# Reshaping a nanobody against a MarR family regulator

The target was a winged helix-turn-helix transcriptional regulator of the MarR family from Hoylesella nanceiensis, possibly just one domain of it. The binding site spanned its strands, nearby loops and flanking helices.

Target sequence: MTYEQLKLERQLCFRLYTASRLTTQTYEPFLKQLGITYTQYLVLLVLWEKDDQPINDIGKTLLLGINTISPLIKRMEAQGLVARHNSDKDKRQQLVYLTPKGKEMKEKAAKIPGYM

Starting nanobody: QVQLQESGGGLVQAGGSLRLSCAASGNVGTIRYAGWYRQAPGKEREFVAGITDIGTNYADSVKGRFTISRDNAKNTVYLQMNSLKPEDTAVYYCAALFSGSTEWYWGQGTQVTVSS

Modelled complex:
Amino acid sequence: MTYEQLKLERQLCFRLYTASRLTTQTYEPFLKQLGITYTQYLVLLVLWEKDDQPINDIGKTLLLGINTISPLIKRMEAQGLVARHNSDKDKRQQLVYLTPKGKEMKEKAAKIPGYM
Amino acid sequence: QVQLQESGGGLVQAGGSLRLSCAASGNVGTIRYAGWYRQAPGKEREFVAGITDIGTNYADSVKGRFTISRDNAKNTVYLQMNSLKPEDTAVYYCAALFSGSTEWYWGQGTQVTVSS
């Protein structure tokens, strides 16, 4: 009836789930003041390290498929946080970059404590 | 040197319309991004509308009432503001990013006041 591999795997999965939930819950009050969701914050973190990159590369970094990252970027455009332009090298490829609001958000986000 | 000059602000009754203009002067390239932002007293600057080669984006609070457009021959960006509400009262700023540059340019702002 008792299988050690099931106990360890279940405990690890539950611990990862709980850590993720606690992290998200800790950040939510601060992100609400900034007017962004946690996933939008993750996109900003990616762009703050490397601006002006393809939408698919942002998705790869965040382990999100195109059906998830595309609506997320579109919402962030409507909030004025990011914008898109056609790549000079491949005009069919769209690059995502920070607007002034997106750039200024970095300084506000830097006040979020290192709870993590 | 690139300069952005807003015009068209003023006092209008609720339900009325205004058209803001933002004229770019100097040795400017192609507009990659042009946008309108607004700041009410005691509030943070917020996104209103943006225009790029890919399309336009609007804040939820103005969607359906405001229209951003541009005239590349005149290096001018417009914001048509219809069905104005007292909540739209703010200083309106234009911002632009030009191809081949990483530097954002801002206008000095134009006051829009909507009386009830």
């Amino acid at each position: 009836m008792t299988y050690e591999q099931l106990k360890l795997e279940r405990q690890l999965c539950f611990r990862l789930y709980t850590a993720s939930r606690l992290t998200t819950q800790t950040y939510e009050p601060f992100l609400k003041q900034l007017g962004i969701t946690y996933t939008q914050y993750l996109v900003l973190l990616v762009l703050w390290e490397k601006d002006d990159q393809p939408i698919n590369d942002i998705g790869k970094t965040l382990l999100l498929g195109i059906n998830t990252i595309s609506p997320l970027i579109k919402r962030m455009e409507a909030q004025g946080l990011v914008a898109r332009h056609n790549s000079d090298k491949d005009k069919r490829q769209q690059l995502v970059y920070l607007t002034p609001k997106g750039k200024e958000m970095k300084e506000k986000a830097a006040k979020i404590p290192g709870y993590m | 040197q690139v300069q952005l000059q807003e015009s068209g602000g003023g006092l209008v009754q609720a339900g009325g319309s205004l058209r803001l203009s933002c004229a770019a002067s100097g040795n400017v390239g192609t507009i990659r991004y042009a946008g309108w932002y607004r700041q009410a007293p005691g509030k943070e600057r917020e996104f209103v509308a943006g225009i790029t080669d890919i399309g336009t984006n609007y804040a939820d609070s103005v969607k359906g009432r405001f229209t951003i457009s541009r005239d590349n021959a005149k290096n001018t960006v417009y914001l048509q503001m219809n069905s104005l509400k007292p909540e739209d009262t703010a200083v309106y700023y234009c911002a632009a990013l030009f191809s081949g540059s990483t530097e954002w340019y801002w206008g000095q702002g134009t006051q829009v006041t909507v009386s009830s």

Numbering runs sequentially along each chain, without an antibody scheme. All structures and binding outcomes here were computed, not measured.

The nanobody initially met the target with its three binding loops (CDR1 to CDR3) and its framework. Each design made one replacement in the running best, beginning with this starting sequence.

## 1. Asn57 to Asp

With Asn57 to Asp in CDR2, predicted binding came out much weaker than for the running best. The asparagine had rested against the target's Glu77, whereas the variant could not be placed reliably. A negative charge beside that glutamate may have been unwelcome.

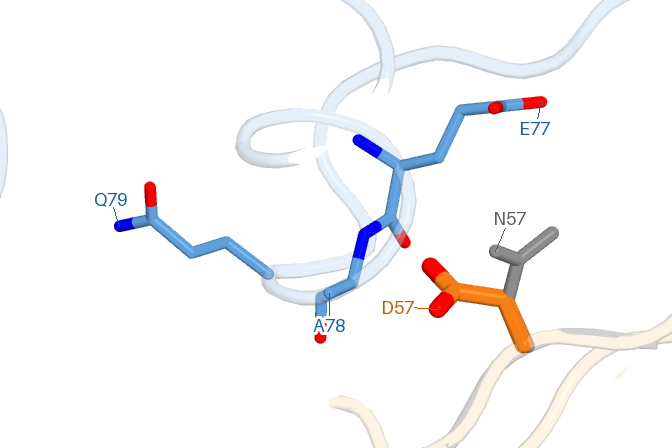
Asn57 to Asp, overlaid on the earlier pose, with the old side chain gray, the new one orange, and target Glu77, Ala78 and Gln79 blue. Here and below, any dashes link polar atoms that lie close in one sampled model; the discussion ignores those that don't recur across predictions.

## 2. Arg32 to Glu

The Arg32 to Glu variant, altered in CDR1, was predicted to associate far less readily than the running best. Arginine had lain against the target's His85 and Tyr97. Glutamate shortened the side chain and reversed its charge, and no dependable binding arrangement emerged.

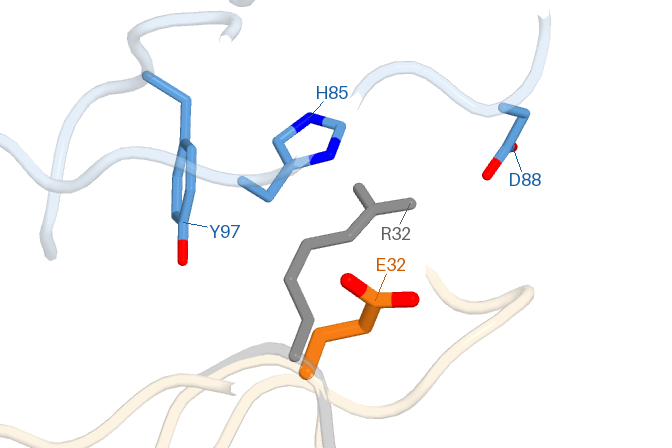
Arg32 to Glu, overlaid on the earlier pose, near target His85, Asp88 and Tyr97.

## 3. Leu97 to Ile

Compared with the running best, the binder carrying Leu97 to Ile in CDR3 showed a predicted loss of affinity. The leucine had leaned on the target's Tyr97; with isoleucine, the binder's placement became uncertain. Both are hydrophobic, so shape probably mattered: isoleucine branches closer to the backbone.

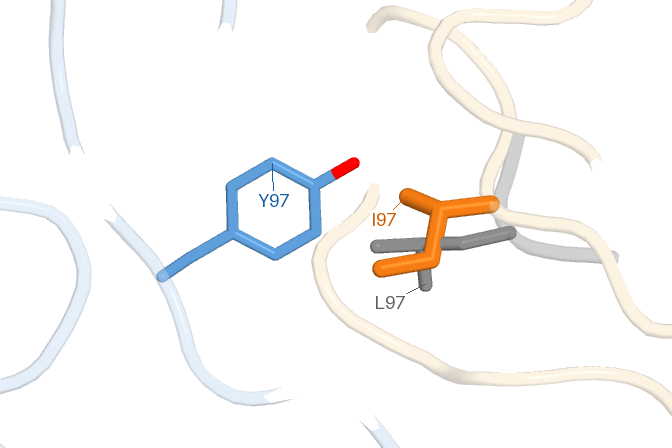
Binder Leu97 to Ile beside target Tyr97.

## 4. Arg32 to Ser

As for Arg32 to Ser, it was predicted to bind the target much worse than the running best. The modelled complex was unreliable. Serine adds no negative charge, but it probably lacked the reach that let arginine cover the target's His85 and Tyr97.

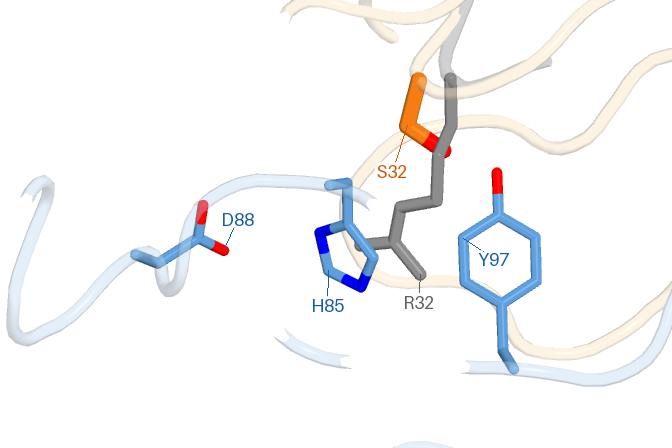
Arg32 to Ser near target His85, Asp88 and Tyr97.

## 5. Asn57 to Tyr

With Asn57 to Tyr, the modelled complex seemed far more loosely bound than the running best. Asparagine's contact with the target's Glu77 gave way to an uncertain arrangement. Together with the aspartate result, this suggested a spot suited to something both compact and neutral.

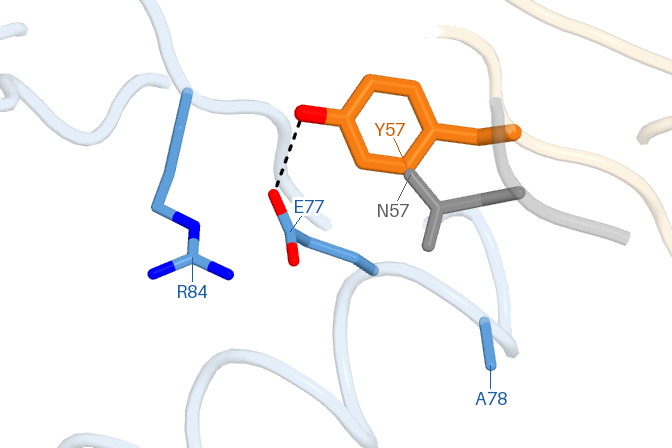
Asn57 to Tyr near target Glu77, Ala78 and Arg84.

## 6. Arg32 to Trp

The Arg32 to Trp variant lost much of the running best's predicted affinity, and its position on the target was unresolved. Tryptophan offers ample surface, so bulk alone apparently could not reproduce the fit of a flexible, positive arginine against the target's His85 and Tyr97.

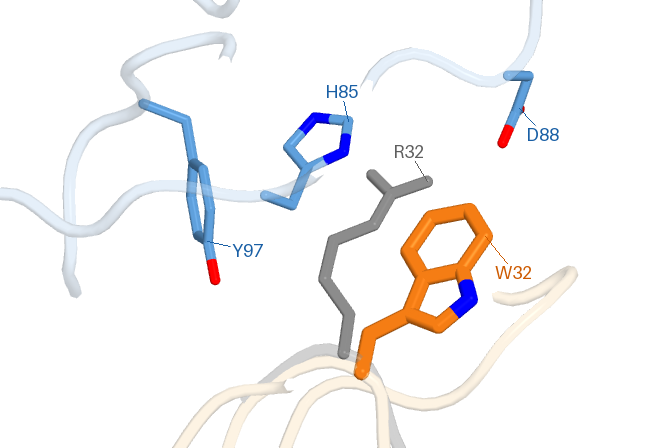
Arg32 to Trp, overlaid on the earlier pose, near target His85, Asp88 and Tyr97.

## 7. Leu97 to Tyr

With Leu97 to Tyr, computed binding came out far weaker than for the running best. A ring might in principle stack on the target's Tyr97, where leucine had sat, but no trustworthy complex resulted. As with isoleucine, the shape may have been a poor match.

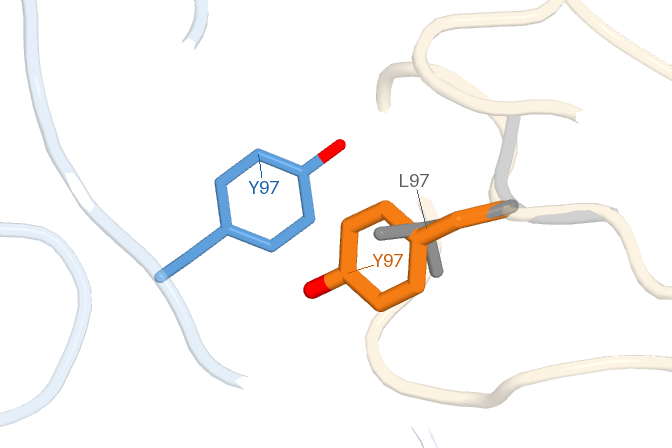
Binder Leu97 to Tyr beside target Tyr97.

## 8. Trp104 to Tyr

The Trp104 to Tyr variant, altered in CDR3, was predicted to associate more readily than the running best. Tryptophan had contacted the target's Tyr97, Thr99, Pro100 and Lys103. Tyrosine gave up Tyr97, kept the others and hydrogen-bonded to the backbone of target Leu98. That bond plausibly explained the gain, even though binder Ile54 lost touch with target Gln94. The replacement was carried forward.

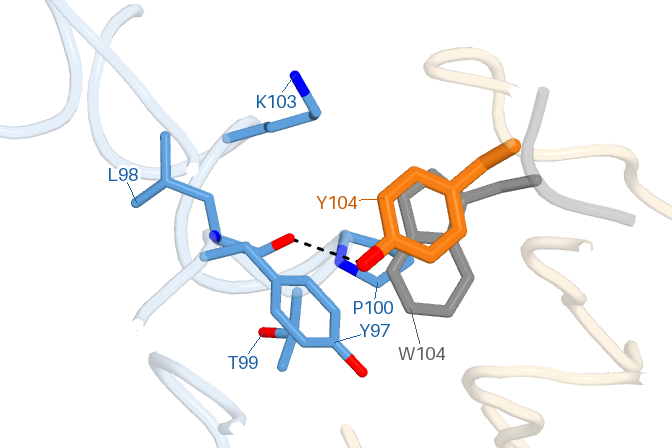
Trp104 to Tyr among target Tyr97, Leu98, Thr99, Pro100 and Lys103.

## 9. Ile54 to Leu

Relative to the running best, the binder carrying Ile54 to Leu in CDR2 showed a predicted gain in affinity. Both side chains nestled against the target's Arg84, whose long carbon stem can accommodate a hydrophobic neighbor. The unchanged contact did not explain the improvement. Leu54 joined Tyr104 in the running best.

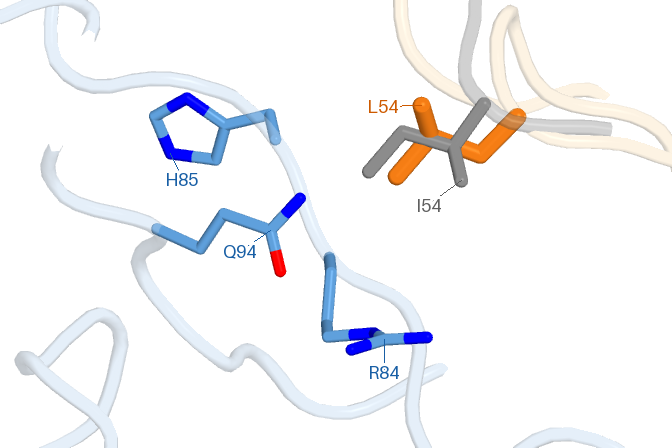
Ile54 to Leu near target Arg84, His85 and Gln94.

## 10. Thr52 to Ser

For Thr52 to Ser in CDR2, the prediction was binding about as strong as the running best's. Threonine had grazed the target's Ala83 and Tyr97; serine also brushed Glu77. Binder Arg32 gained a backbone hydrogen bond to target Tyr97, without a net benefit, so Thr52 stayed.

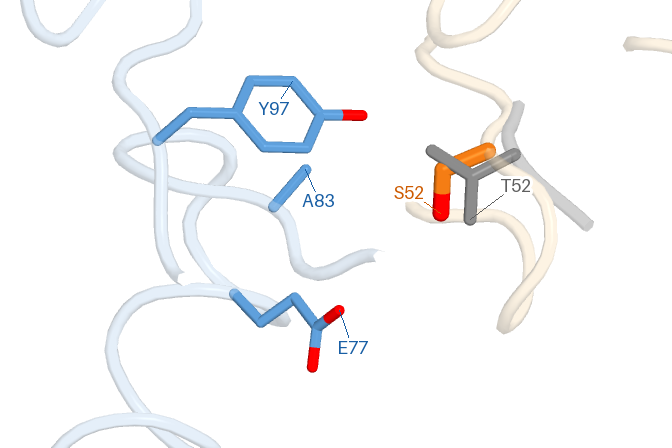
Thr52 to Ser near target Glu77, Ala83 and Tyr97.

## 11. Gly55 to Ala

With Gly55 to Ala in CDR2, the modelled complex seemed more tightly bound than the running best. Glycine had made no lasting contact, while alanine just reached the target's Glu77. So faint a touch explained little, though alanine may also have steadied the loop by restricting its backbone. Ala55 was kept.

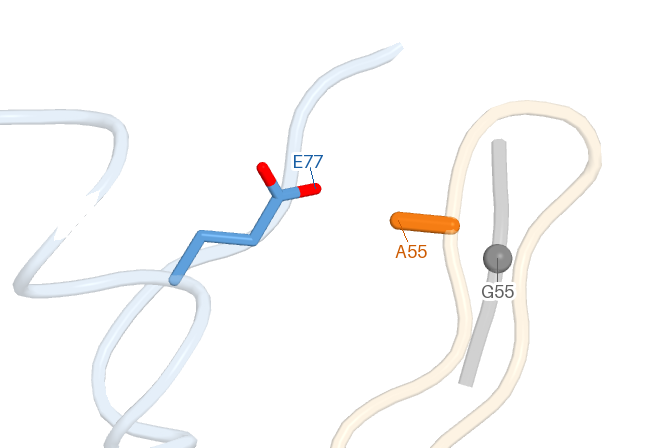
Gly55 to Ala beside target Glu77.

## 12. Ser101 to Leu

The Ser101 to Leu variant, altered in CDR3, kept roughly the running best's predicted affinity. Neither residue consistently touched the target, so the extra hydrophobic surface apparently had nothing to settle against. Ser101 remained.

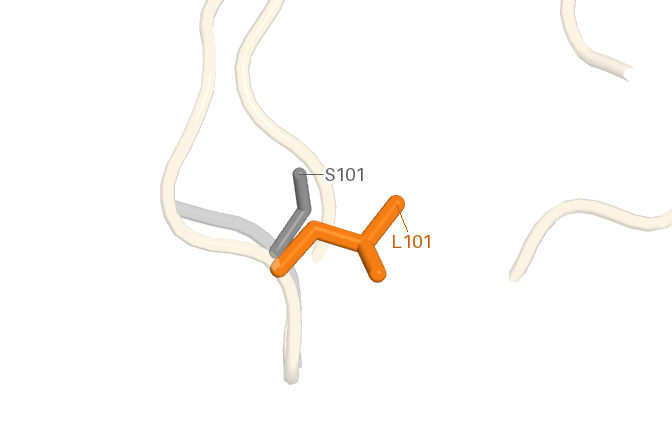
Ser101 to Leu, with no target residue close enough to draw.

## 13. Thr52 to Ser

With Thr52 to Ser, now alongside Ala55, predicted binding came out about equal to the running best. Light contacts with the target's Arg84 and Tyr97 persisted, while one shifted from Ala83 to Glu77. Binder Arg32 again gained its backbone hydrogen bond to target Tyr97, and binder Tyr33 picked up target Ala83. Threonine's methyl group seemed dispensable, but the replacement was not adopted.

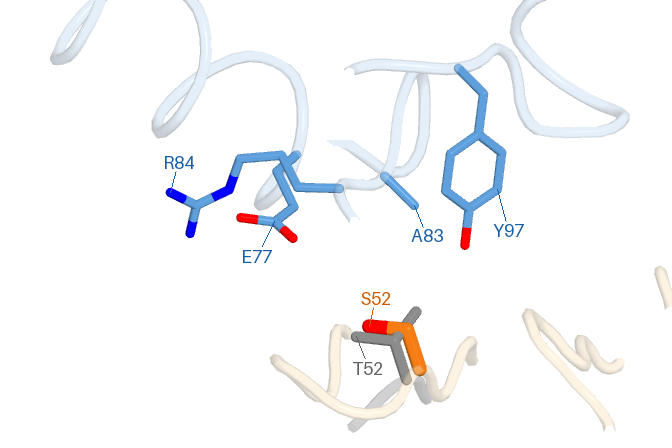
Thr52 to Ser near target Glu77, Ala83, Arg84 and Tyr97.

## 14. Tyr33 to Arg

The Tyr33 to Arg variant, altered in CDR1, was predicted to associate far less readily than the running best. Tyrosine had covered the target's Tyr97, Thr99 and Pro100; with arginine, the binder had no clear placement. That uncharged patch probably suited a flat ring better than a charged chain.

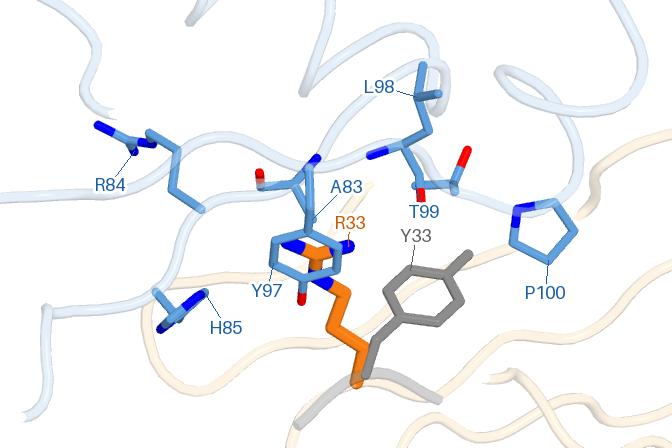
Tyr33 to Arg, overlaid on the earlier pose, near target residues including Tyr97, Thr99 and Pro100.

## 15. Thr30 to Ser

Against the running best, the binder carrying Thr30 to Ser in CDR1 showed essentially no change in predicted affinity. Neither side chain maintained contact with the target, consistent with a methyl group making little difference here. Thr30 was retained.

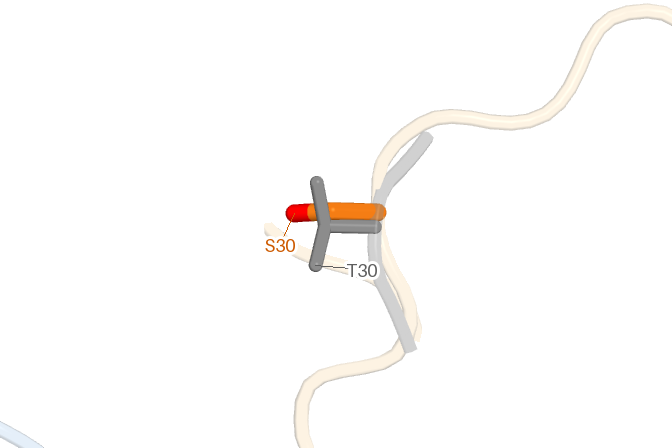
Thr30 to Ser, with no target residue close enough to draw.

## 16. Arg32 to Ala

Arg32 to Ala, for its part, was predicted to bind much worse than the running best. Trimming the side chain that met the target's His85 and Tyr97 left the complex poorly defined. The improvements elsewhere apparently could not cover for arginine's absence.

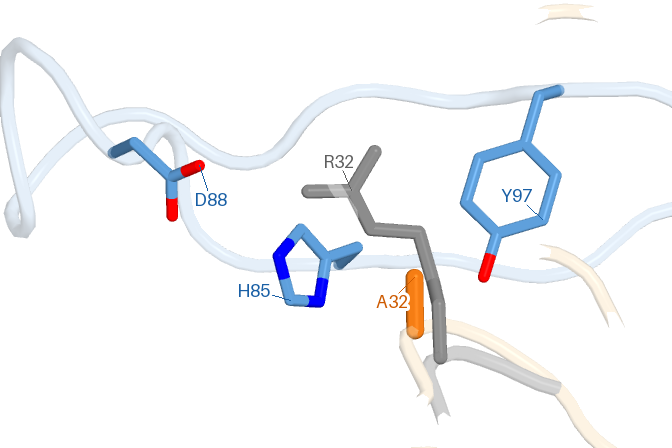
Arg32 to Ala near target His85, Asp88 and Tyr97.

## 17. Tyr58 to Trp

With Tyr58 to Trp in CDR2, the modelled complex seemed about as tightly bound as the running best. Either ring only skimmed the target's Ala78, and binder Phe47 lost its contact with target Lys101. The larger ring brought no evident advantage, so Tyr58 stayed.

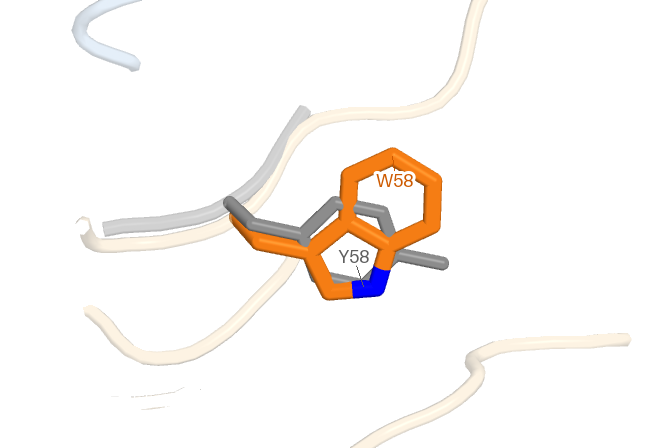
Tyr58 to Trp, with no target residue close enough to draw.

## 18. Leu54 to Asn

The Leu54 to Asn variant lost predicted affinity relative to the running best. Leucine had sat snugly on the target's Arg84, which asparagine merely grazed. Although similar in size, the polar amide probably made a poorer partner for that arginine's carbon stem than leucine or isoleucine.

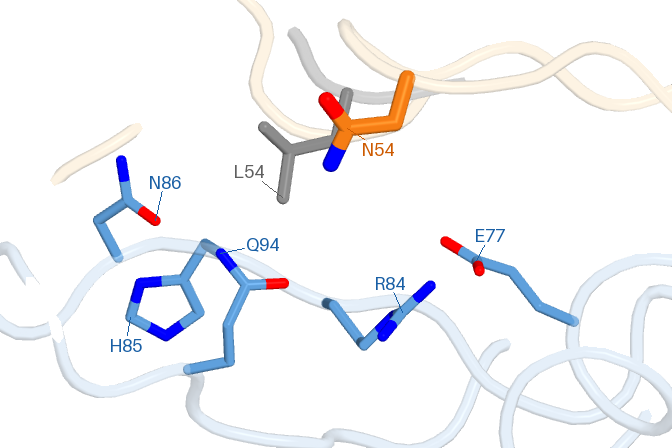
Leu54 to Asn near target Glu77, Arg84, His85, Asn86 and Gln94.

## 19. Arg32 to Tyr

With Arg32 to Tyr, predicted binding came out far weaker than for the running best. Tyrosine preserved contact with the target's His85 but lost Tyr97. Spanning both may require arginine's length and flexibility, perhaps aided by its positive charge.

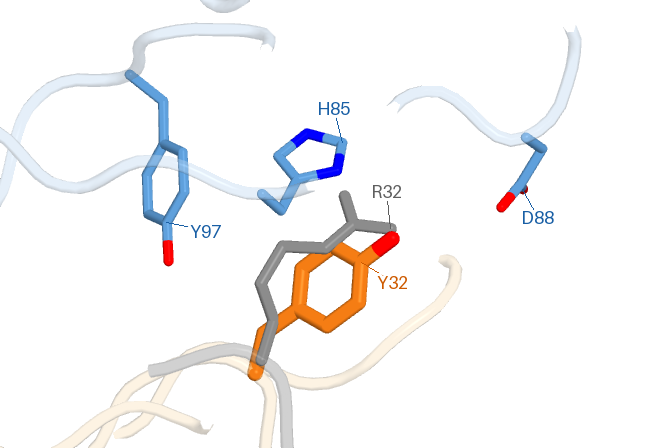
Arg32 to Tyr near target His85, Asp88 and Tyr97.

## The overall best design

The overall best combined Trp104 to Tyr, Ile54 to Leu and Gly55 to Ala. It was predicted to bind far better than the starting nanobody, with a confidently modelled interface.

Final nanobody: QVQLQESGGGLVQAGGSLRLSCAASGNVGTIRYAGWYRQAPGKEREFVAGITDLATNYADSVKGRFTISRDNAKNTVYLQMNSLKPEDTAVYYCAALFSGSTEYYWGQGTQVTVSS

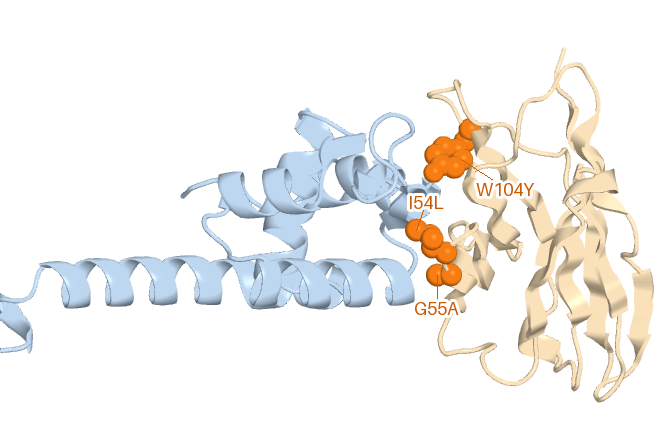
The final complex, with the target pale blue, the binder pale orange and the side chains that differ from the start as orange spheres.

## What this target wants from a binder

Around the target's Tyr97, the predictions favored Arg32 reaching across to target His85, an aromatic Tyr33 extending over target Thr99 and Pro100, and leucine at binder position 97. At binder position 104, they preferred tyrosine, which hydrogen-bonded to the target's Leu98 backbone.

In CDR2, they favored hydrophobic Leu54 against target Arg84, a small Ala55, and compact, neutral Asn57, which in the final model hydrogen-bonded to the target's Glu77 backbone and rested on Ala78.

The framework's contacts were never tested by replacement. Binder Glu44 and Arg45 formed salt bridges with target Lys108 and Glu104, respectively; binder Tyr37 and Trp106 met target Pro100; and binder Phe47 met target Gly80 and Lys101.

Binder positions 30, 52, 58 and 101 tolerated the replacements tried. The predictions argued against small, acidic or aromatic substitutes for Arg32, arginine at 33, asparagine at 54, aspartate or tyrosine at 57, and isoleucine or tyrosine in place of the binder's Leu97.